The target is a SWIM-type domain-containing protein from Aeropyrum.

Target sequence: MRDACLEYLALEPDEVLGHSGRFVRLEPGGGQGVWVYLGESRDYILVEGLYCSCPSMAGSLVKGGWGCKHLRGLKAAVSSGRFRRVSVEPGEVRQVVLEVYSTGLAVTVRRRLSAG

Starting binder: QRPRENRRILRRVARRMAEDLGRAVSSERTRRRLEELLHRLDDGPEDDDELDAVVDEILRVLLEVLPKQQ

Co-folded model of the target and the binder:
Amino acid sequence: MRDACLEYLALEPDEVLGHSGRFVRLEPGGGQGVWVYLGESRDYILVEGLYCSCPSMAGSLVKGGWGCKHLRGLKAAVSSGRFRRVSVEPGEVRQVVLEVYSTGLAVTVRRRLSAG
Amino acid sequence: QRPRENRRILRRVARRMAEDLGRAVSSERTRRRLEELLHRLDDGPEDDDELDAVVDEILRVLLEVLPKQQ
């Protein structure tokens, strides 16, 4: 049974979000620096400093280069070392990206993290 | 799930990805390539291999081109 207290982290400031453990680095054979953000209801694909697949991305970058909260959070996570790593084959990276765009969830990443 | 549903999903996803990436890439050459791929998606890939090839080219932009923009 999932602890309801974990849901209180859903509304985090940029600094707290970076320490949330929600950022996962995908480590394929190519090592391309692609990340997944694990959200409460939707997951996103990120490229550090450049891109997030979330709906607010375009507006956020136009407003002075802030980026969306997920990009700012990722910067904090990288700086603090508070992120998880998932080893994936190149074909699995393709699958993860397509899962996120099609269903909103990084199913393969989530399954691997829960399997230990 | 079903092959037909997967093809519809892949086409829709590829179109969204190419449109998003066109706004994120800095290279005019890459942007023009993405537009060509969008036209191929709009024309309707003739078979699964053609659809997969278009999807893979768009994914290369996301996974290889964009990260190298610094």

All structures and outcomes here come from computation, and none has been checked by experiment.

## Mutant 1

What does I9T+R16Y+V55E do? The binder's Ile9 grazes the target's Ser102, Arg16 lies against target Tyr101 and hydrogen-bonds to the Ser53 backbone, and Val55 touches target Leu98.

Prediction: It scores far below the starting design, with no reliable placement. A charge beside greasy Leu98 may be costly, though the other mutations could share the blame.

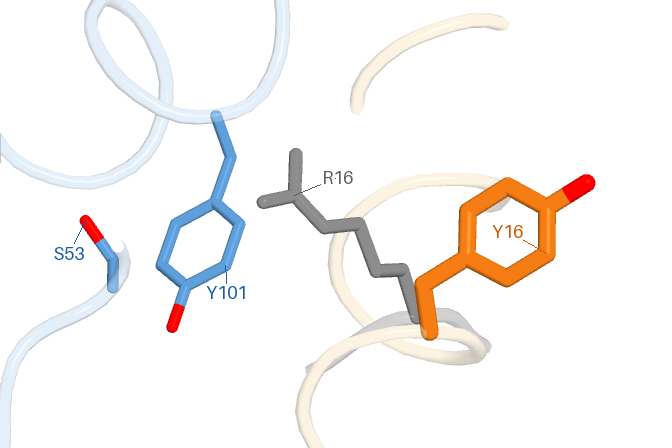
R16Y overlaid on the earlier pose near Ser53 and Tyr101, with the old side chain gray, the new one orange and target residues blue. The close-ups each come from a single predicted structure, whose polar contacts are dashed; the description keeps to bonds found in a majority of the models.

## Mutant 2

How does M17Y+L63A+L66V fare? Met17 rests on target Tyr101, Leu63 on target Val34 and Val93, and Leu66 on target Val47, Leu50 and Tyr51.

Prediction: It is expected to bind much worse, and its position is uncertain. Shortening two leucines probably leaves hydrophobic target surface uncovered.

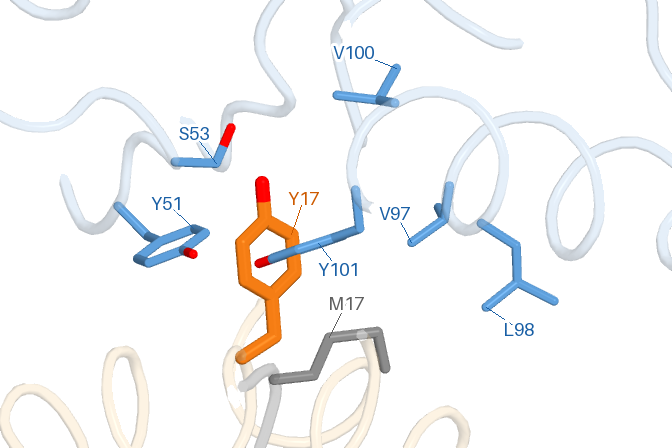
M17Y overlaid on the earlier pose, near target Tyr51, Val97 and Tyr101.

## Mutant 3

What happens with R16K+D52N? Arg16 contacts the target's Ser53 backbone and Tyr101, while Asp52 forms a salt bridge with target Arg94.

Prediction: The pair scores above the starting design and becomes the best design so far. Lys16 stays against Tyr101 without the Ser53 bond, and Asn52 holds Arg94 by a neutral hydrogen bond. The binder's Pro67 gains a backbone hydrogen bond with target Gln32, which may help, but neither mutation can be credited alone.

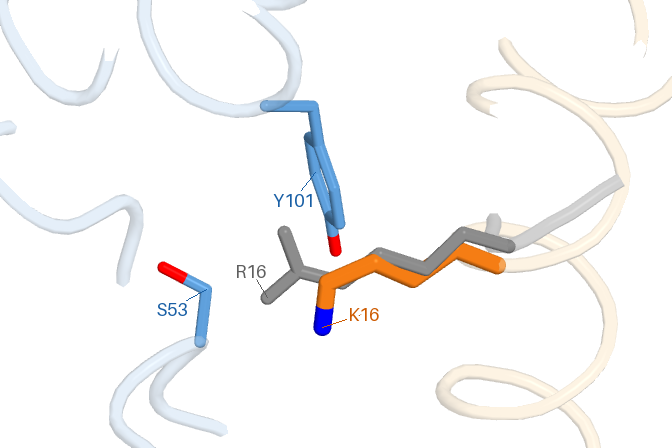
R16K beside target Ser53 and Tyr101.

## Mutant 4

What about R23V+P67T? Arg23 only brushes target Ala58 and Leu61. Pro67 has its backbone bond to Gln32 and touches target Gly33 and Val47.

Prediction: This falls far below the best design so far, with no dependable binding mode. Proline's rigid ring may shape the binder's end to fit the Gln32 loop.

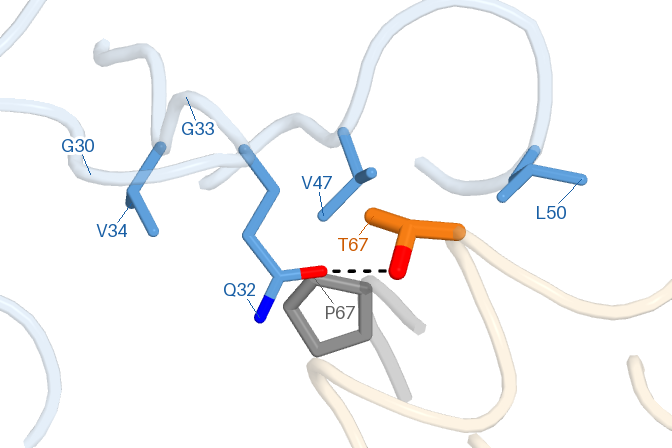
P67T near target Gln32, Gly33 and Val47.

## Mutant 5

What follows from E5R+M17F+D20H? Glu5 has no steady partner, Met17 touches target Tyr101, and Asp20 lies against target Tyr51 and hydrogen-bonds to it.

Prediction: Modelled binding is much worse, and no clear complex emerges. Two new rings a helical turn apart might crowd each other, but the cause is unresolved.

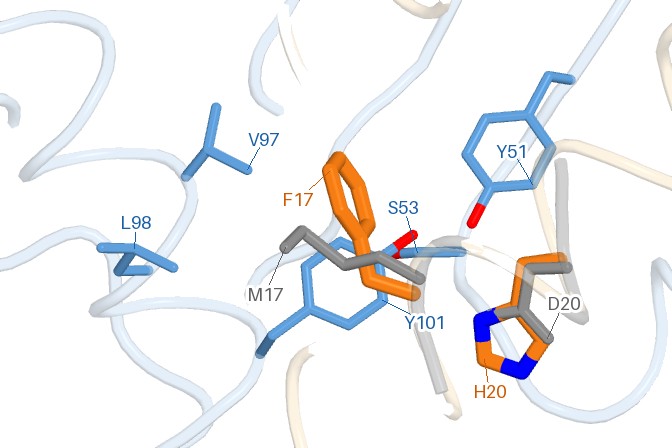
M17F and D20H overlaid on the earlier pose, near target Tyr51 and Tyr101.

## Mutant 6

How does V13A+M17F+V25A compare? Val13 touches target Tyr101 and Ser102, and Met17 shares Tyr101. Val25, in a binder loop, makes no lasting target contact.

Prediction: It scores far lower and cannot be placed with confidence. No contacts explain the drop, though trimming Val25 could loosen the binder's own fold.

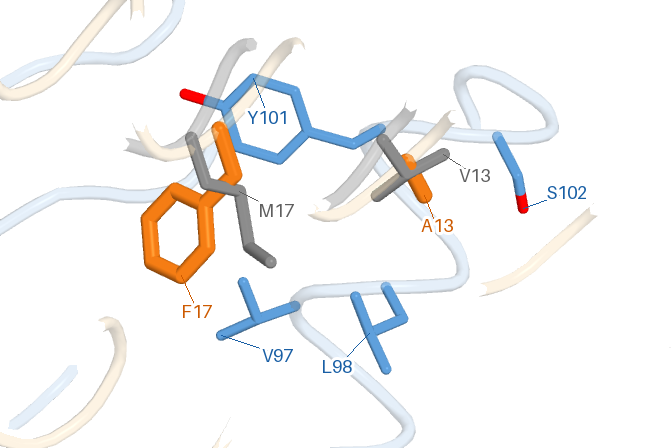
M17F and V13A near target Val97, Tyr101 and Ser102.

## Mutant 7

What is the effect of R23K+L62K+Q70K? Arg23 skims target Ala58 and Leu61, Leu62 sits against target Ile45, Tyr51 and Val97, and Gln70 has no regular partner.

Prediction: The mutant is predicted to bind far worse, without a trustworthy pose. Lys62 is the likeliest cause, since burying a charge among nonpolar side chains is expensive.

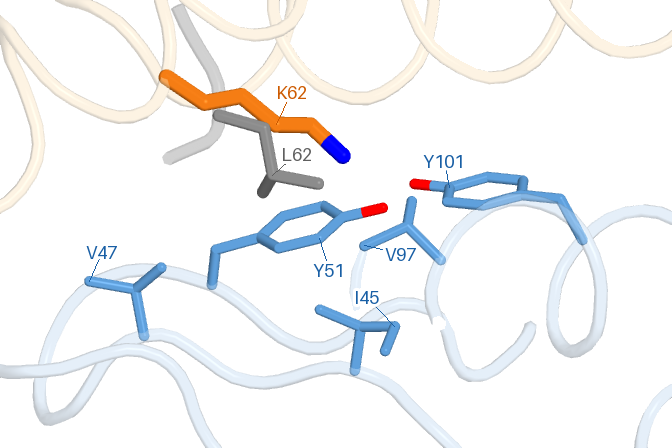
L62K overlaid on the earlier pose, near target Ile45, Tyr51 and Val97.

## Mutant 8

Where does L10V+M17Q land? Leu10 touches the target's Leu98, and Met17 its Tyr101.

Prediction: It lands far below the best design so far, its placement unsettled. Glutamine's polar amide may suit the tyrosine ring less than methionine does, and valine is a poorer helix former than leucine.

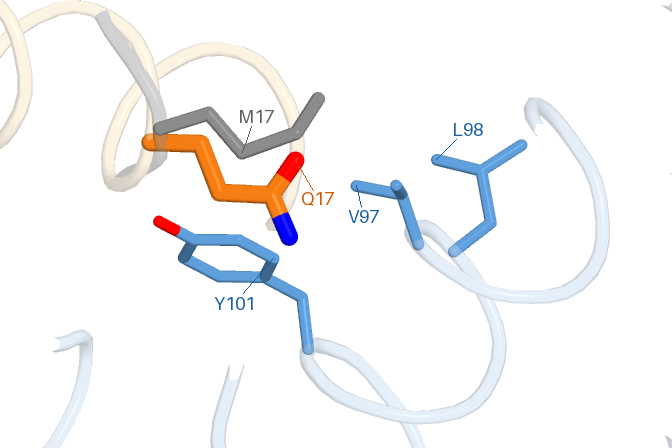
M17Q overlaid on the earlier pose, near target Val97, Leu98 and Tyr101.

## Mutant 9

What does V13S+D56Y+Q70W bring? Val13 meets target Tyr101 and Ser102, Asp56 forms a salt bridge with target Arg94, and Gln70 holds no steady contact.

Prediction: The score drops steeply, and no convincing arrangement appears. Tyr56 removes the remaining negative partner of Arg94, one plausible cause among the three changes.

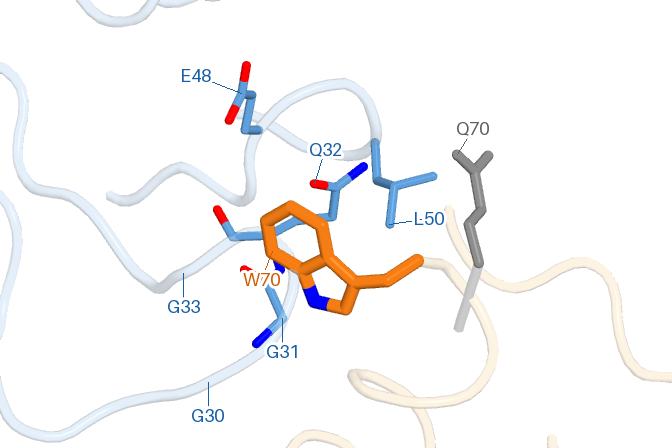
Q70W overlaid on the earlier pose, near target Gln32, Glu48 and Leu50.

## Mutant 10

How about V13R+P67K? Val13 lies against target Tyr101 and Ser102, and Pro67 against target Gly33 and Val47, with its backbone bonded to Gln32.

Prediction: Computed binding is far worse, and the pose is doubtful. Both mutations put long, charged side chains where compact nonpolar ones sat, and there may be no room for them.

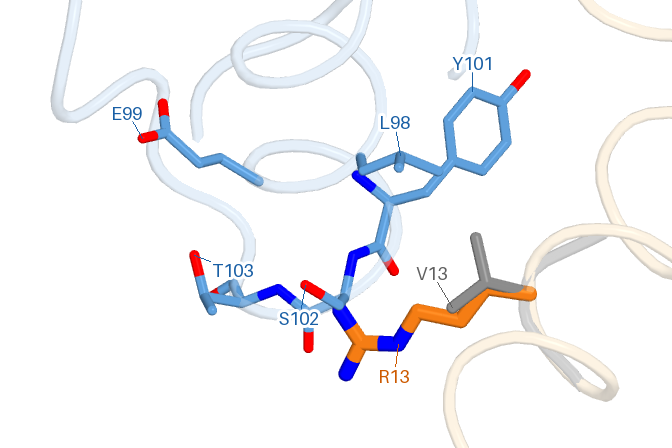
V13R overlaid on the earlier pose, near target Leu98, Tyr101 and Ser102.

## Mutant 11

What comes of D56N+L66N? Asp56 pairs with target Arg94, and Leu66 covers target Val47, Leu50 and Tyr51.

Prediction: This pair also scores far lower, with no well-defined complex. It gives up both a salt bridge and a hydrophobic contact, and either loss could matter.

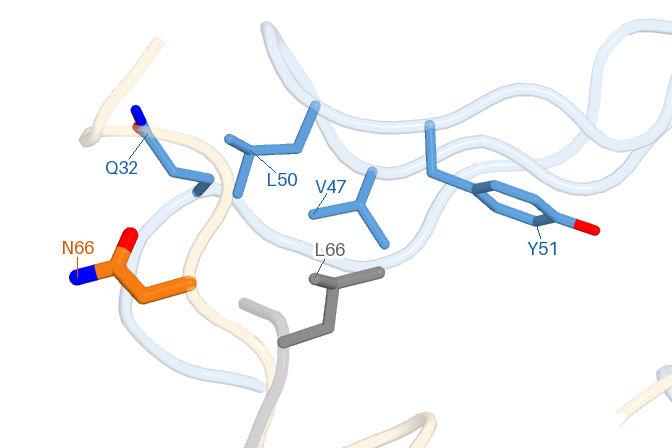
L66N overlaid on the earlier pose, near target Val47, Leu50 and Tyr51.

## Mutant 12

How does V13A+M17F+A24L do? Val13 and Met17 both touch target Tyr101, and Val13 also meets Ser102. Ala24 hardly reaches target Leu50 and Tyr51.

Prediction: It is predicted to bind far better and becomes the best design so far. Ala13 keeps both contacts, Phe17 spans target Val97 and Tyr101, and Leu24 reaches Tyr51 and target Leu61. Elsewhere on the binder, Asp20 switches from Tyr51 to Tyr101, Leu21 meets Tyr51, and Leu59 and Leu62 leave Val97.

The larger side chains probably cover this hydrophobic surface more fully. Mutant 6 shared V13A+M17F, so the difference lies in adding Leu24, keeping Val25, or both.

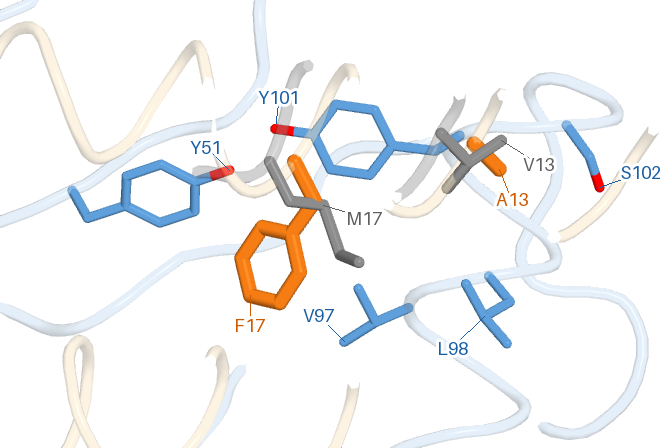
V13A and M17F near target Val97, Tyr101 and Ser102.

## Mutant 13

What does R4E+L10N change? Arg4 has no stable target contact, and Leu10 touches target Leu98.

Prediction: It scores about level with the best design so far and is not kept. Glu4 likewise has no partner. Asn10 still touches Leu98, now joined by the binder's Ala13, which suggests that position 10 need not be hydrophobic.

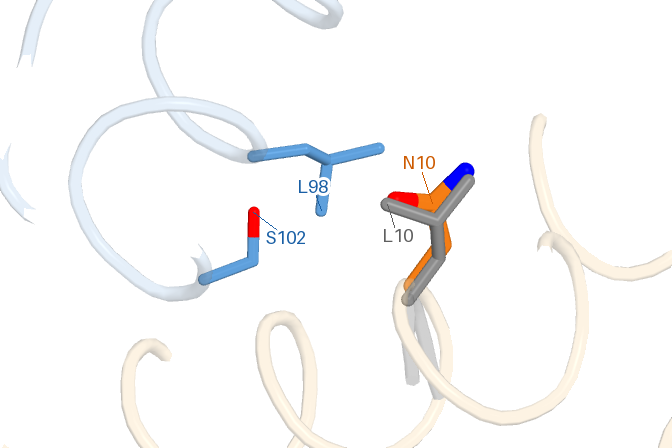
L10N beside target Leu98 and Ser102.

## Mutant 14

And L10N+D20H? Leu10 rests on target Leu98, while Asp20 touches target Tyr101 and hydrogen-bonds to it.

Prediction: Expected binding is essentially unchanged, so neither mutation is carried forward. Asn10 keeps Leu98. His20 hydrogen-bonds to target Tyr51 and the Cys54 backbone, and touches Tyr51, Ser53 and Tyr101. The binder's Leu24 and Leu66 gain target Met57 and Leu61 respectively, but Leu59 loses Val93 and Leu66 loses Leu50, so gains and losses may cancel.

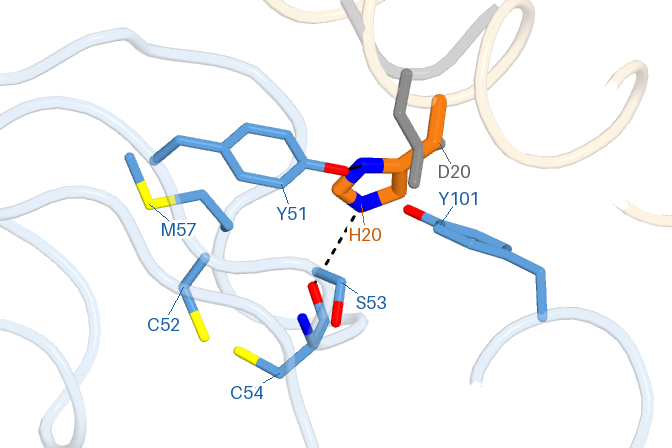
D20H among target Tyr51, Ser53, Cys54 and Tyr101.

## Mutant 15

What results from I9Y+N52E+L63T? Ile9 lightly touches target Ser102, Asn52 lies against target Arg94 with a hydrogen bond, and Leu63 contacts target Val34.

Prediction: It scores far below the best design so far and lacks a credible pose. Glu52 could in principle pair with Arg94, but the smaller, more polar Thr63 probably covers Val34 poorly.

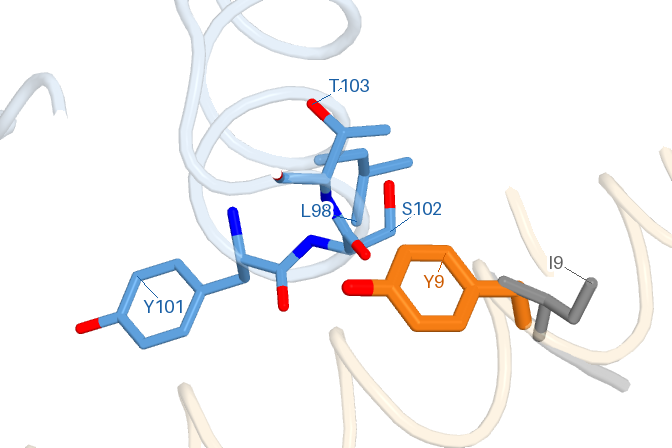
I9Y overlaid on the earlier pose, near target Tyr101 and Ser102.

## Mutant 16

How does T30G+L37F+N52D turn out? Thr30 and Leu37, in the binder's second helix, have no steady target contacts. Asn52 hydrogen-bonds to target Arg94.

Prediction: Much worse binding is expected, with the placement unclear. Asp52 formed a salt bridge in the starting design, so suspicion falls more on the binder's fold: glycine weakens helices, and phenylalanine may crowd the core.

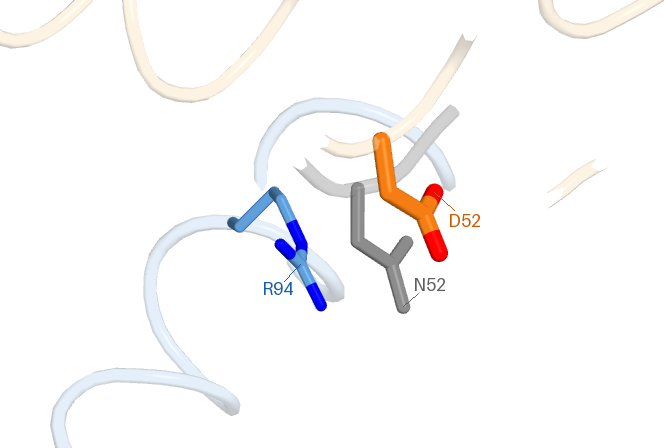
N52D beside target Arg94.

## Mutant 17

What happens with L10V+L21I+L63H? These binder leucines touch the target's Leu98, Tyr51 and Val34, respectively.

Prediction: The mutant scores far lower. Val10 keeps Leu98, but Ile21 loses steady contact and His63 trades Val34 for target Gln32. The binder's Leu62 also leaves Tyr51, and Pro67 leaves Gln32. Asp20 returns to Tyr51 and Leu66 gains target Val47, yet these apparently cannot replace the lost hydrophobic packing.

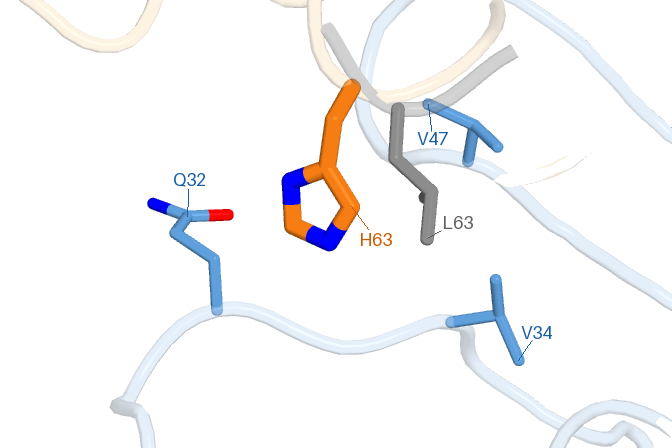
L63H near target Gln32, Val34 and Val47.

## Mutant 18

What does F17M+D20L+L66V do? Phe17 spans target Val97 and Tyr101, Asp20 hydrogen-bonds to Tyr101, and Leu66 touches target Leu50.

Prediction: It is predicted to bind far worse, with no secure pose. Leu20 has no side-chain group for hydrogen bonding, and positions 17 and 66 both shrink, so several losses may add up.

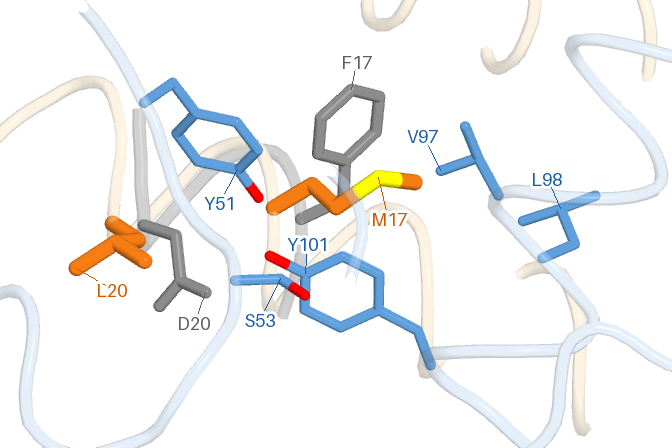
D20L and F17M overlaid on the earlier pose, near target Tyr51, Val97 and Tyr101.

## What does this target want from a binder?

The best design overall is mutant 12, which carries V13A+R16K+M17F+A24L+D52N and is predicted to bind far better than the start.

Its sequence: QRPRENRRILRRAARKFAEDLGRLVSSERTRRRLEELLHRLDDGPEDDDELNAVVDEILRVLLEVLPKQQ

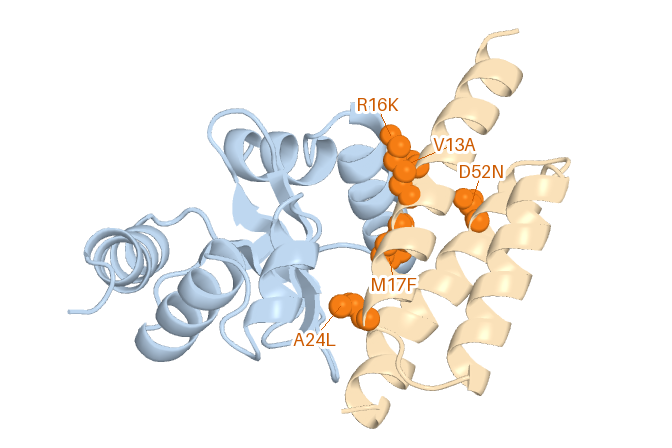
The whole final complex, with the target pale blue, the binder pale orange and side chains that differ from the start as orange spheres.

The predictions favor a largely hydrophobic face built from the binder's first and third helices. On the first, small Ala13, Lys16 and aromatic Phe17 gather around target Tyr101, with Phe17 also reaching Val97. Leu21 and Leu24 cover target Tyr51, and Leu24 extends to Leu61. Position 20 suits a hydrogen-bonding side chain, aspartate or, in this setting, histidine. Position 10 tolerates asparagine.

On the third helix, the favored design holds target Arg94 with Asn52 and negatively charged Asp56. Nonpolar side chains supply the rest: Val55 on target Leu98, Leu59 on Val93, Leu62 on Val47 and Tyr51, Leu63 on Val34, Leu66 on Leu50, and Pro67 on Gln32 and Leu50.

The predictions argue against charges at binder positions 13, 55 and 62, smaller or polar replacements for Leu63 and Leu66, and losing Asp56 or Pro67. Changes away from the interface may also be costly if they disturb the fold. Because every mutant combines mutations, these preferences for individual positions remain inferences.